User: The target is a TM2 domain-containing protein from Parabacteroides, possibly just one domain of it: MEADKVDKFLLANESKFPEYEIPIHRLLNFTPEQELILETTRFKRPGMILLVSIFFGTLGIDRFLTGDIVKGIIKLLTGGGLGIWWLADWFMITGVAKRKNMEKLNQIINI

The starting binder is an antibody Fv: VH: QVQLVQSGAEVKKPGASVKVSCKAFGYTFTDYEIHWVRQAPGQGLEWVGWIFPRNGQTNYAQKFQGRVTMTRDTSISTAYMELSRLRSDDTAVYYCARYDWYGYGFGIWGQGTMVTVSS VL: DIQMTQSPSSVSASVGDRVTIACRASESIRKYLNWYQQRPGKAPQLLIYAASKLESGVPSRFSGSGSGTDFTLTINSLQPEDFATYYCQQHVRLPFTFGGGTKLEIK

Predicted complex (target, then binder):
Amino acid sequence: MEADKVDKFLLANESKFPEYEIPIHRLLNFTPEQELILETTRFKRPGMILLVSIFFGTLGIDRFLTGDIVKGIIKLLTGGGLGIWWLADWFMITGVAKRKNMEKLNQIINI
Amino acid sequence: QVQLVQSGAEVKKPGASVKVSCKAFGYTFTDYEIHWVRQAPGQGLEWVGWIFPRNGQTNYAQKFQGRVTMTRDTSISTAYMELSRLRSDDTAVYYCARYDWYGYGFGIWGQGTMVTVSS
Amino acid sequence: DIQMTQSPSSVSASVGDRVTIACRASESIRKYLNWYQQRPGKAPQLLIYAASKLESGVPSRFSGSGSGTDFTLTINSLQPEDFATYYCQQHVRLPFTFGGGTKLEIK
Repeated sequence: MEADKVDKFLLANESKFPEYEIPIHRLLNFTPEQELILETTRFKRPGMILLVSIFFGTLGIDRFLTGDIVKGIIKLLTGGGLGIWWLADWFMITGVAKRKNMEKLNQIINI
Repeated sequence: QVQLVQSGAEVKKPGASVKVSCKAFGYTFTDYEIHWVRQAPGQGLEWVGWIFPRNGQTNYAQKFQGRVTMTRDTSISTAYMELSRLRSDDTAVYYCARYDWYGYGFGIWGQGTMVTVSS
Repeated sequence: DIQMTQSPSSVSASVGDRVTIACRASESIRKYLNWYQQRPGKAPQLLIYAASKLESGVPSRFSGSGSGTDFTLTINSLQPEDFATYYCQQHVRLPFTFGGGTKLEIK
């Protein structure tokens, strides 16, 4: 993958990942198959999920958006853990979203 | 516990080849890159190359291109570095190190293998 | 290739002193900079990753800063076990490259 394309990817997506965990040396060595898959992959938006967590977190929607379906269902059925889980997620849900994005990127890297 | 254990010291004559092994313990060998770094006596660290054990992908420093071959055997969780056409300036300690996605550095190093090239 | 220039090449200091080691990259490496400590006869050990984050088990007297091309490692209140050689390393792109090293010696 060409350096200018790696720079474009980082500019658009770096904030969606844990700080400086994107392995740039692997992106620069992507095959055309890996590059195509990366270009068509959508990553979760942690800032948007945080906003959802603040306003709708007791319904578990923020956990559904991170792909944690079981946790989302439990959070819905408990009313955000009587509000405790809802408040805790204000501080954790962006990290969860970023970790899920890193897992997705890692699957592409390991093709 | 996670560790890398390297083969023992080697003494070679100029023109010979050496093959250094690096056995991984305590983690899933195919999930992490193995890098080779050497250090001549009294000198700094020099990157030699890298292998990804899952698919065998390699990249070598230009200085070693054509003389170094990195391989692995996933059945015994072991990486190898073979350096051919040895010269006296290849005398160094050769380290293997795991490149860790978490932490983004060489967090786990082998103990080093001294390779001495003398006539 | 990205050249890593480290200064000073050696420093003499006493226990309890504060020491700062500089590292400069020939092009931006963002925060993809690691610091290693190497004691005589031992393999290097990771101290700091992502320019400023301490590796597990590293004492808080070590700190790193910088971004782009200019980086520093700072050791506050030196201890006897800190007398070693320190290396910076970029891992933005291959070949990975190291600084020339800084030998920290007891005064």

Where do they meet?

Advisor: The Fv sits over the target loop from Glu19 to Pro23 and the helix that follows, carrying Ile24, His25, Arg26 and Leu28. It also reaches Glu14, Ile109 and Asn110 on other helices. Every structure and binding outcome here is computed, not measured.

Numbering runs sequentially along each chain, with no antibody scheme. Binder residues are marked VH or VL, and unmarked residues belong to the target.

User: VH Tyr102 in CDR-H3 grazes Glu21, and VL Lys31 in CDR-L1 rests against Tyr20. How does VH Y102K + VL K31L affect the thermodynamic favourability of binding?

Advisor: It is predicted to be about the same, so the starting Fv remains the working design. VH Lys102 still only grazes Glu21, forming no salt bridge despite the opposite charges. VL Leu31 keeps the Tyr20 contact, which suggests that a hydrocarbon surface is enough there.

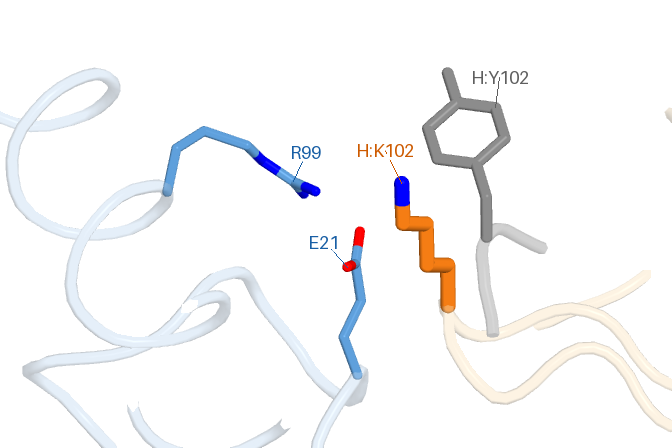
VH Y102K beside target Glu21 and Arg99, with the old side chain in gray, the new one in orange and target residues in blue. These views use one predicted model apiece and draw its polar contacts as dashes; the discussion ignores those that don't recur across predictions.

User: VH Arg54 in CDR-H2 lies against Asn110, and VL Leu94 in CDR-L3 against His25. Would the VH R54K + VL L94S variant bind less well than the working design?

Advisor: No, about as well in the prediction, and neither substitution is kept. VH Lys54 only brushes Asn110, and the small VL Ser94 has no lasting target contact. Meanwhile VH Trp50 picks up a contact with His25, which may offset those losses.

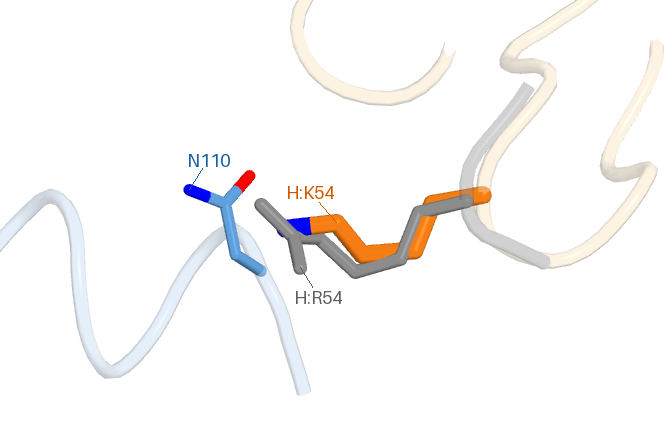
VH R54K beside target Asn110.

User: VL Tyr32 in CDR-L1 nestles against Tyr20, Ile22 and Ile24 and hydrogen-bonds to the Ile22 backbone. VL Lys53 in CDR-L2 forms a salt bridge with Glu19, and VL Leu94 touches His25. Is VL Y32W + VL K53R + VL L94I worth pursuing?

Advisor: No, it is predicted to bind far worse and is dropped. The variant cannot be placed reliably on the target, so its contacts are unknown. Each substitution looks conservative, but the well-connected tyrosine may be hard to replace. This variant alone cannot assign the blame.

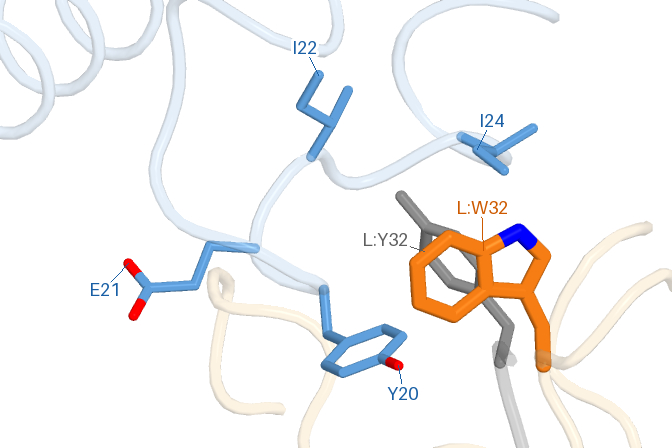
VL Y32W among target Tyr20, Glu21, Ile22 and Ile24.

User: Would VL Y32N alone, replacing that same tyrosine against Tyr20, Ile22 and Ile24, tighten or loosen the grip?

Advisor: Loosen it greatly, according to the prediction, so the tyrosine stays. No dependable bound structure emerges. Asparagine can form hydrogen bonds, but it is probably too short to reach the Ile22 backbone, and it offers no ring to the nonpolar side chains nearby.

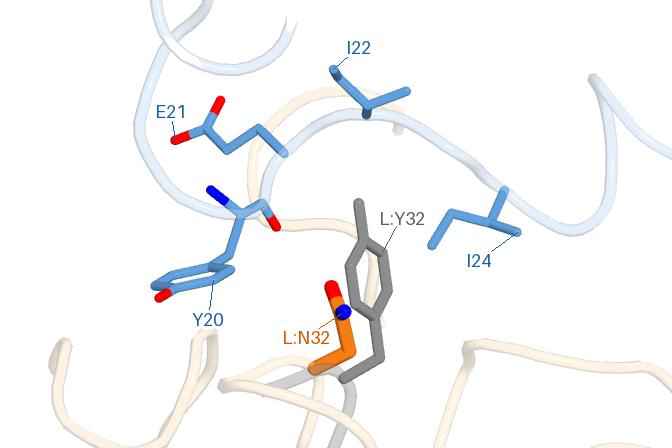
VL Y32N among target Tyr20, Glu21, Ile22 and Ile24.

User: In CDR-H3, VH Tyr99 leans on His25 and VH Tyr104 skims Glu21. Should VH Y99T + VH Y104K be avoided?

Advisor: Yes, predicted binding drops, and the working design is unchanged. The new contacts are too uncertain to describe. Threonine may cover His25 less well than an aromatic ring does, though the lysine at VH 104 could also be responsible.

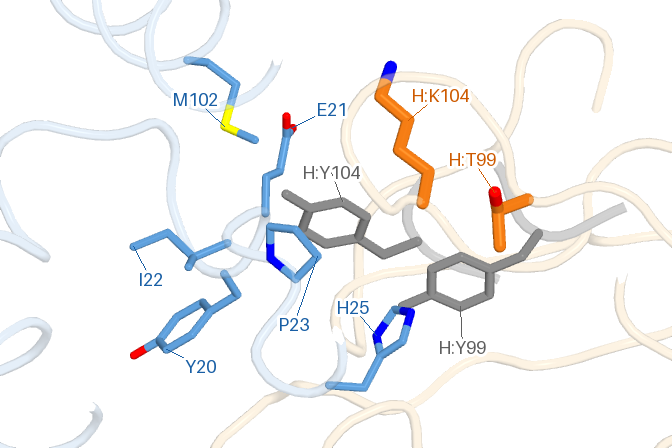
VH Y99T + VH Y104K with target Tyr20, Glu21, Ile22, Pro23, His25 and Met102.

User: VH Glu33 in CDR-H1 touches and hydrogen-bonds to His25 and forms a salt bridge with Arg26. VH Trp50 in CDR-H2 also lies against Arg26, and VH Arg54 against Asn110. What does VH E33Y + VH W50E + VH R54L do to the favourability of binding?

Advisor: The computed favourability falls sharply, and the variant is set aside with no clear binding arrangement. It removes both the charge partner of Arg26 and an aromatic surface beside it. A glutamate at VH 50 apparently cannot make up for the combined changes.

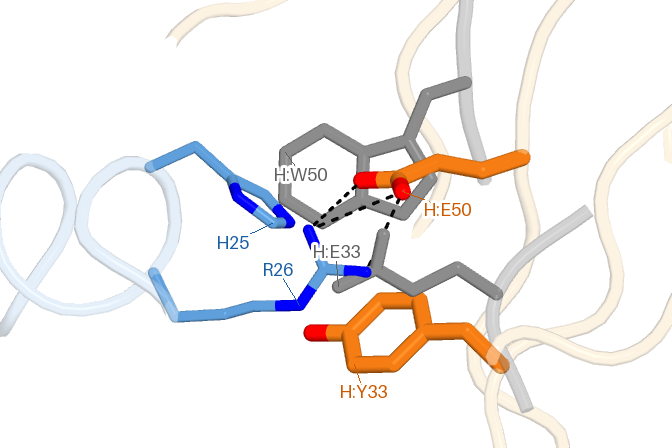
VH E33Y + VH W50E beside target His25 and Arg26.

User: VH Asn55 in CDR-H2 just reaches Ile111, while VL Arg93 and VL Leu94 in CDR-L3 contact Leu28 and His25 respectively. Would VH N55F + VL R93S + VL L94T tighten or loosen the grip?

Advisor: It is expected to loosen it a great deal, and none of these is retained. Without a trustworthy structure, the cause is open. Shortening neighbouring CDR-L3 side chains may strip support from the target helix, or phenylalanine may fit poorly near Ile111. Serine is tolerated at VL 94 in an earlier variant, so losing that leucine is unlikely to be the whole explanation.

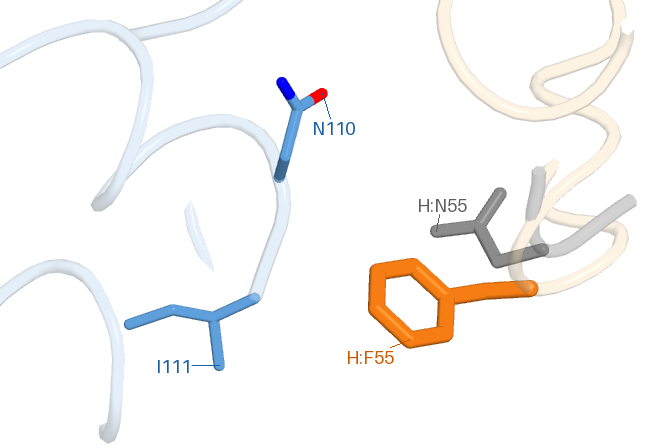
VH N55F beside target Asn110 and Ile111.

User: VH Tyr99 meets His25, VL Tyr32 meets Tyr20, Ile22 and Ile24, and VL Arg93 meets Leu28. Would VH Y99T + VL Y32W + VL R93K bind less well than the working design?

Advisor: Yes, far less well by prediction, so it is discarded. Its position on the target is unresolved. VH Y99T and VL Y32W each appear in an earlier weakened variant, making both suspects, but neither is isolated here.

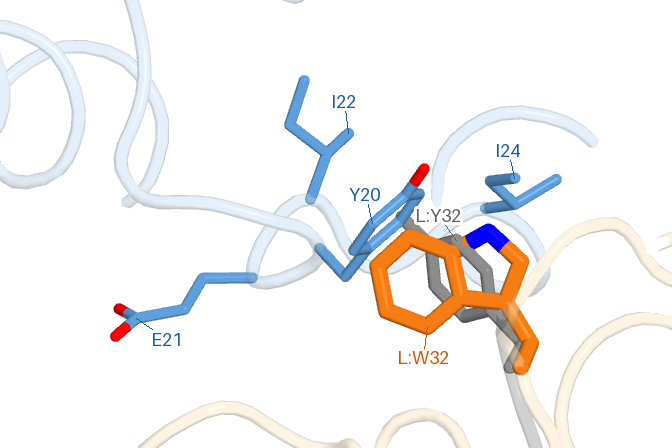
VL Y32W, with the variant laid onto the earlier design's pose, near target Tyr20, Glu21, Ile22 and Ile24.

User: VH E33T changes only the glutamate that engages His25 and Arg26. Would it tighten or loosen the grip?

Advisor: Loosen it severely in the modelling, so the glutamate stays. No reliable complex is available, but threonine is shorter and uncharged. It cannot form the Arg26 salt bridge and probably misses the His25 hydrogen bond too. Losing this glutamate could also explain the earlier variant containing VH E33Y.

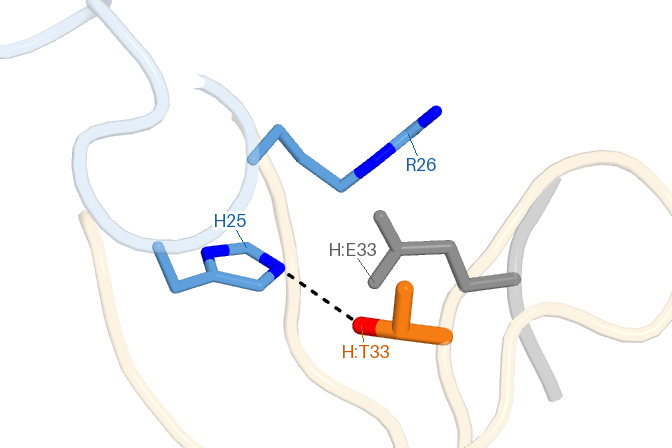
VH E33T beside target His25 and Arg26.

User: VH Tyr102 makes only glancing contact with Glu21. Should VH Y102N be avoided?

Advisor: No, it boosts predicted binding and enters the working design. VH Asn102 lightly touches Glu21 and now also the target's helical Met102 and Asn106. A compact, neutral amide may fit between loop and helix better than tyrosine or the lysine seen earlier, though such faint contacts do not fully explain the gain.

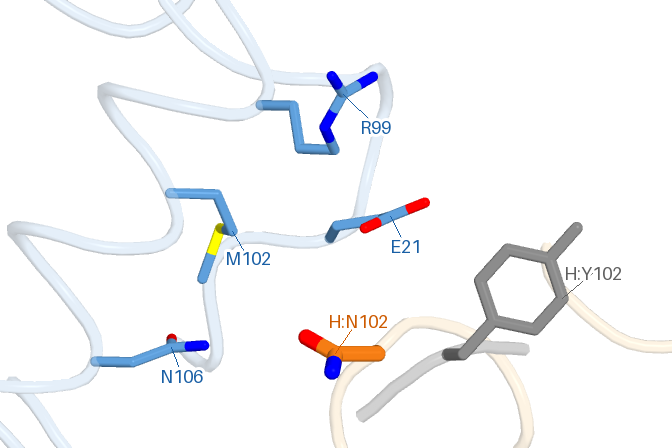
VH Y102N with target Glu21, Arg99, Met102 and Asn106.

User: In this working design, VH Tyr99 rests on His25, VH Trp101 in CDR-H3 contacts Pro23 and Asn106, and VL Lys53 only brushes Glu19. How does VH Y99F + VH W101M + VL K53R affect the favourability of binding?

Advisor: It goes up in the prediction, and all three are carried forward. VH Phe99 keeps the His25 contact, suggesting that the ring matters more than the hydroxyl. VH Met101 lies against Pro23, Arg26, Asn106 and Ile109, while VL Arg53 still only brushes Glu19. The unchanged VH Asn102 gains hydrogen bonds to Asn106 and the Glu21 backbone.

Flexible methionine may follow this surface better than rigid tryptophan and let its neighbour settle, but the gain belongs to the combination.

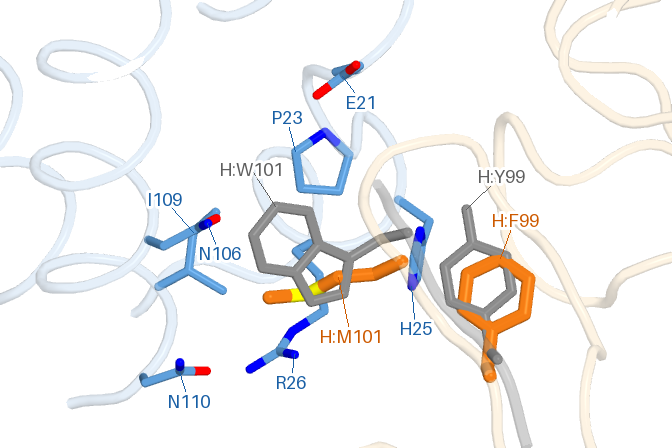
VH Y99F + VH W101M with target Glu21, Pro23, His25, Arg26, Asn106, Ile109 and Asn110.

User: VL Tyr32 still contacts Tyr20, Ile22 and Ile24 and bonds to the Ile22 backbone. Would a variant with only VL Y32W bind less well than the working design?

Advisor: Yes, predicted binding is far weaker, with no settled placement, and the tyrosine is kept. Tryptophan is bulkier and lacks the hydroxyl, so it probably disturbs both the fit and the backbone hydrogen bond. Together with VL Y32N, this suggests that neither aromaticity nor polarity alone suffices. It could also account for both earlier combinations containing VL Y32W.

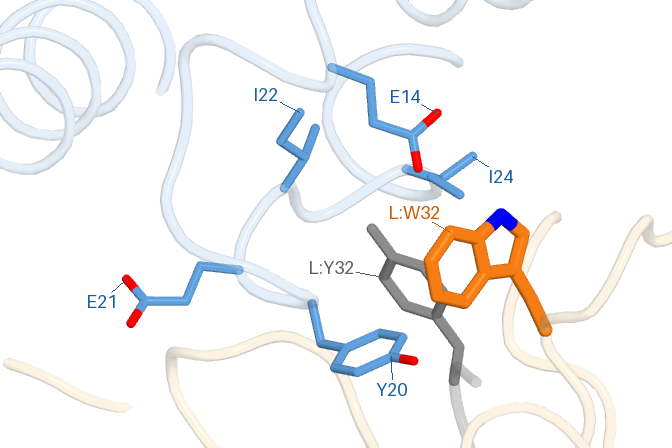
VL Y32W with target Glu14, Tyr20, Glu21, Ile22 and Ile24.

User: VH Glu33 holds His25 and Arg26, VH Gly103 in CDR-H3 skims Tyr20 and Glu21, and VL Val92 in CDR-L3 shares a backbone-to-backbone hydrogen bond with His25. Is VH E33D + VH G103T + VL V92K worth pursuing?

Advisor: No, it is modelled as binding far worse and is left behind. Its contacts cannot be read with confidence. Aspartate keeps the charge but shortens the reach, threonine may crowd or stiffen the loop, and lysine brings a charge near nonpolar Ile24. Any of these could contribute.

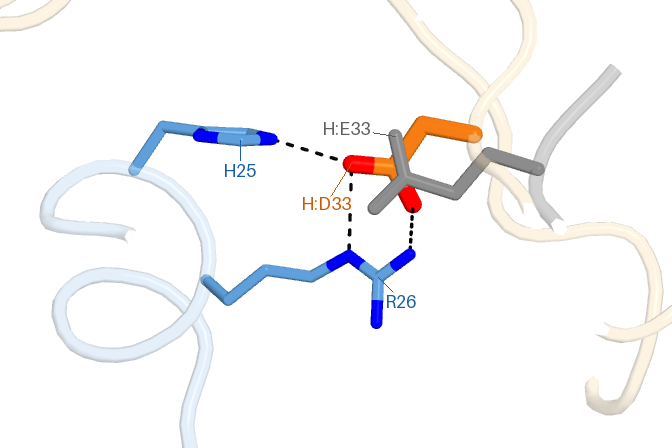
VH E33D beside target His25 and Arg26.

User: VH Arg54 now both touches Asn110 and hydrogen-bonds to its backbone, while VH Glu33 retains His25 and Arg26. Should VH E33D + VH R54S be avoided?

Advisor: Yes, expected binding drops steeply, and the working design stands. Again there is no convincing bound arrangement. Both variants with VH Asp33 fare badly, hinting that length matters as well as charge. That substitution never appears alone, however, and serine at VH 54 may also give up the Asn110 contacts.

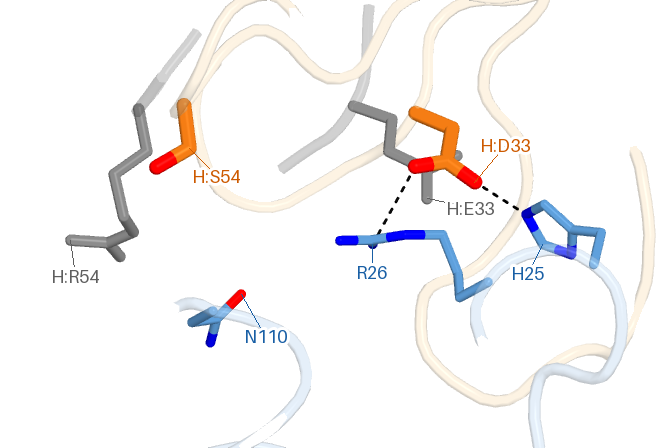
VH E33D + VH R54S with target His25, Arg26 and Asn110.

User: VH Asn59 in CDR-H2 grazes Asn29, and VL Val92 has its backbone bond to His25. Would VH N59Y + VL V92I tighten or loosen the grip?

Advisor: Tighten it, by prediction, and both join the working design. VH Tyr59 still only grazes Asn29. VL Ile92 keeps the backbone bond and adds packing against Ile24. Its extra carbon plausibly improves the hydrophobic fit, although a contribution from the tyrosine cannot be excluded.

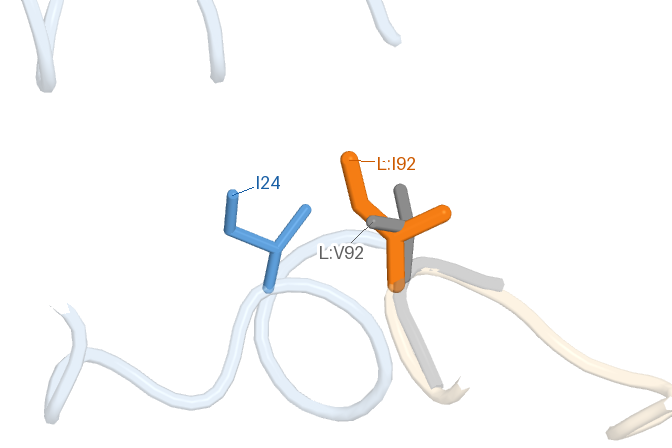
VL V92I beside target Ile24.

User: Which design comes out best overall?

Advisor: The best predicted binder is this one: VH: QVQLVQSGAEVKKPGASVKVSCKAFGYTFTDYEIHWVRQAPGQGLEWVGWIFPRNGQTYYAQKFQGRVTMTRDTSISTAYMELSRLRSDDTAVYYCARFDMNGYGFGIWGQGTMVTVSS VL: DIQMTQSPSSVSASVGDRVTIACRASESIRKYLNWYQQRPGKAPQLLIYAASRLESGVPSRFSGSGSGTDFTLTINSLQPEDFATYYCQQHIRLPFTFGGGTKLEIK

It carries VH N59Y + VH Y99F + VH W101M + VH Y102N + VL K53R + VL V92I. Its computed binding is far better than that of the starting Fv, with moderate confidence in the modelled interface. In this complex, VL Arg53 forms a salt bridge with Glu19, VH Tyr104 touches and hydrogen-bonds to Glu21, and VH Asn55 bonds to the Ile111 backbone.

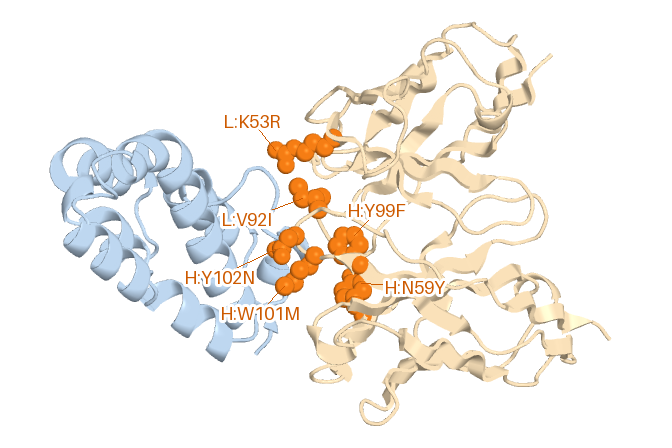
The whole final complex, with the target in pale blue, the binder in pale orange and side chains that differ from the start as orange spheres.

User: What does this target want from a binder?

Advisor: The predictions favour two anchors: glutamate at VH 33 to engage His25 and Arg26, and tyrosine at VL 32 to fit against Tyr20, Ile22 and Ile24 while bonding to the loop backbone. Around them, largely aromatic surfaces carry the interface, with VH Phe99, VL Phe96 and VL Leu94 against His25, and VH Trp50 and VH Phe52 against Arg26. Positive side chains at VL 30 and VL 53 pair with Glu14 and Glu19.

They also favour a small polar amide at VH 102, the only gain traced to a single substitution. Flexible, nonpolar methionine at VH 101 and isoleucine at VL 92 add packing as parts of favoured combinations.

They argue against shrinking or enlarging VL Tyr32 and against removing the charge of VH Glu33. Less directly, they discourage shortening that glutamate to aspartate or losing the ring at VH 99. At the anchors, chemical resemblance appears to be insufficient, and the predicted gains come from refining the positions around them.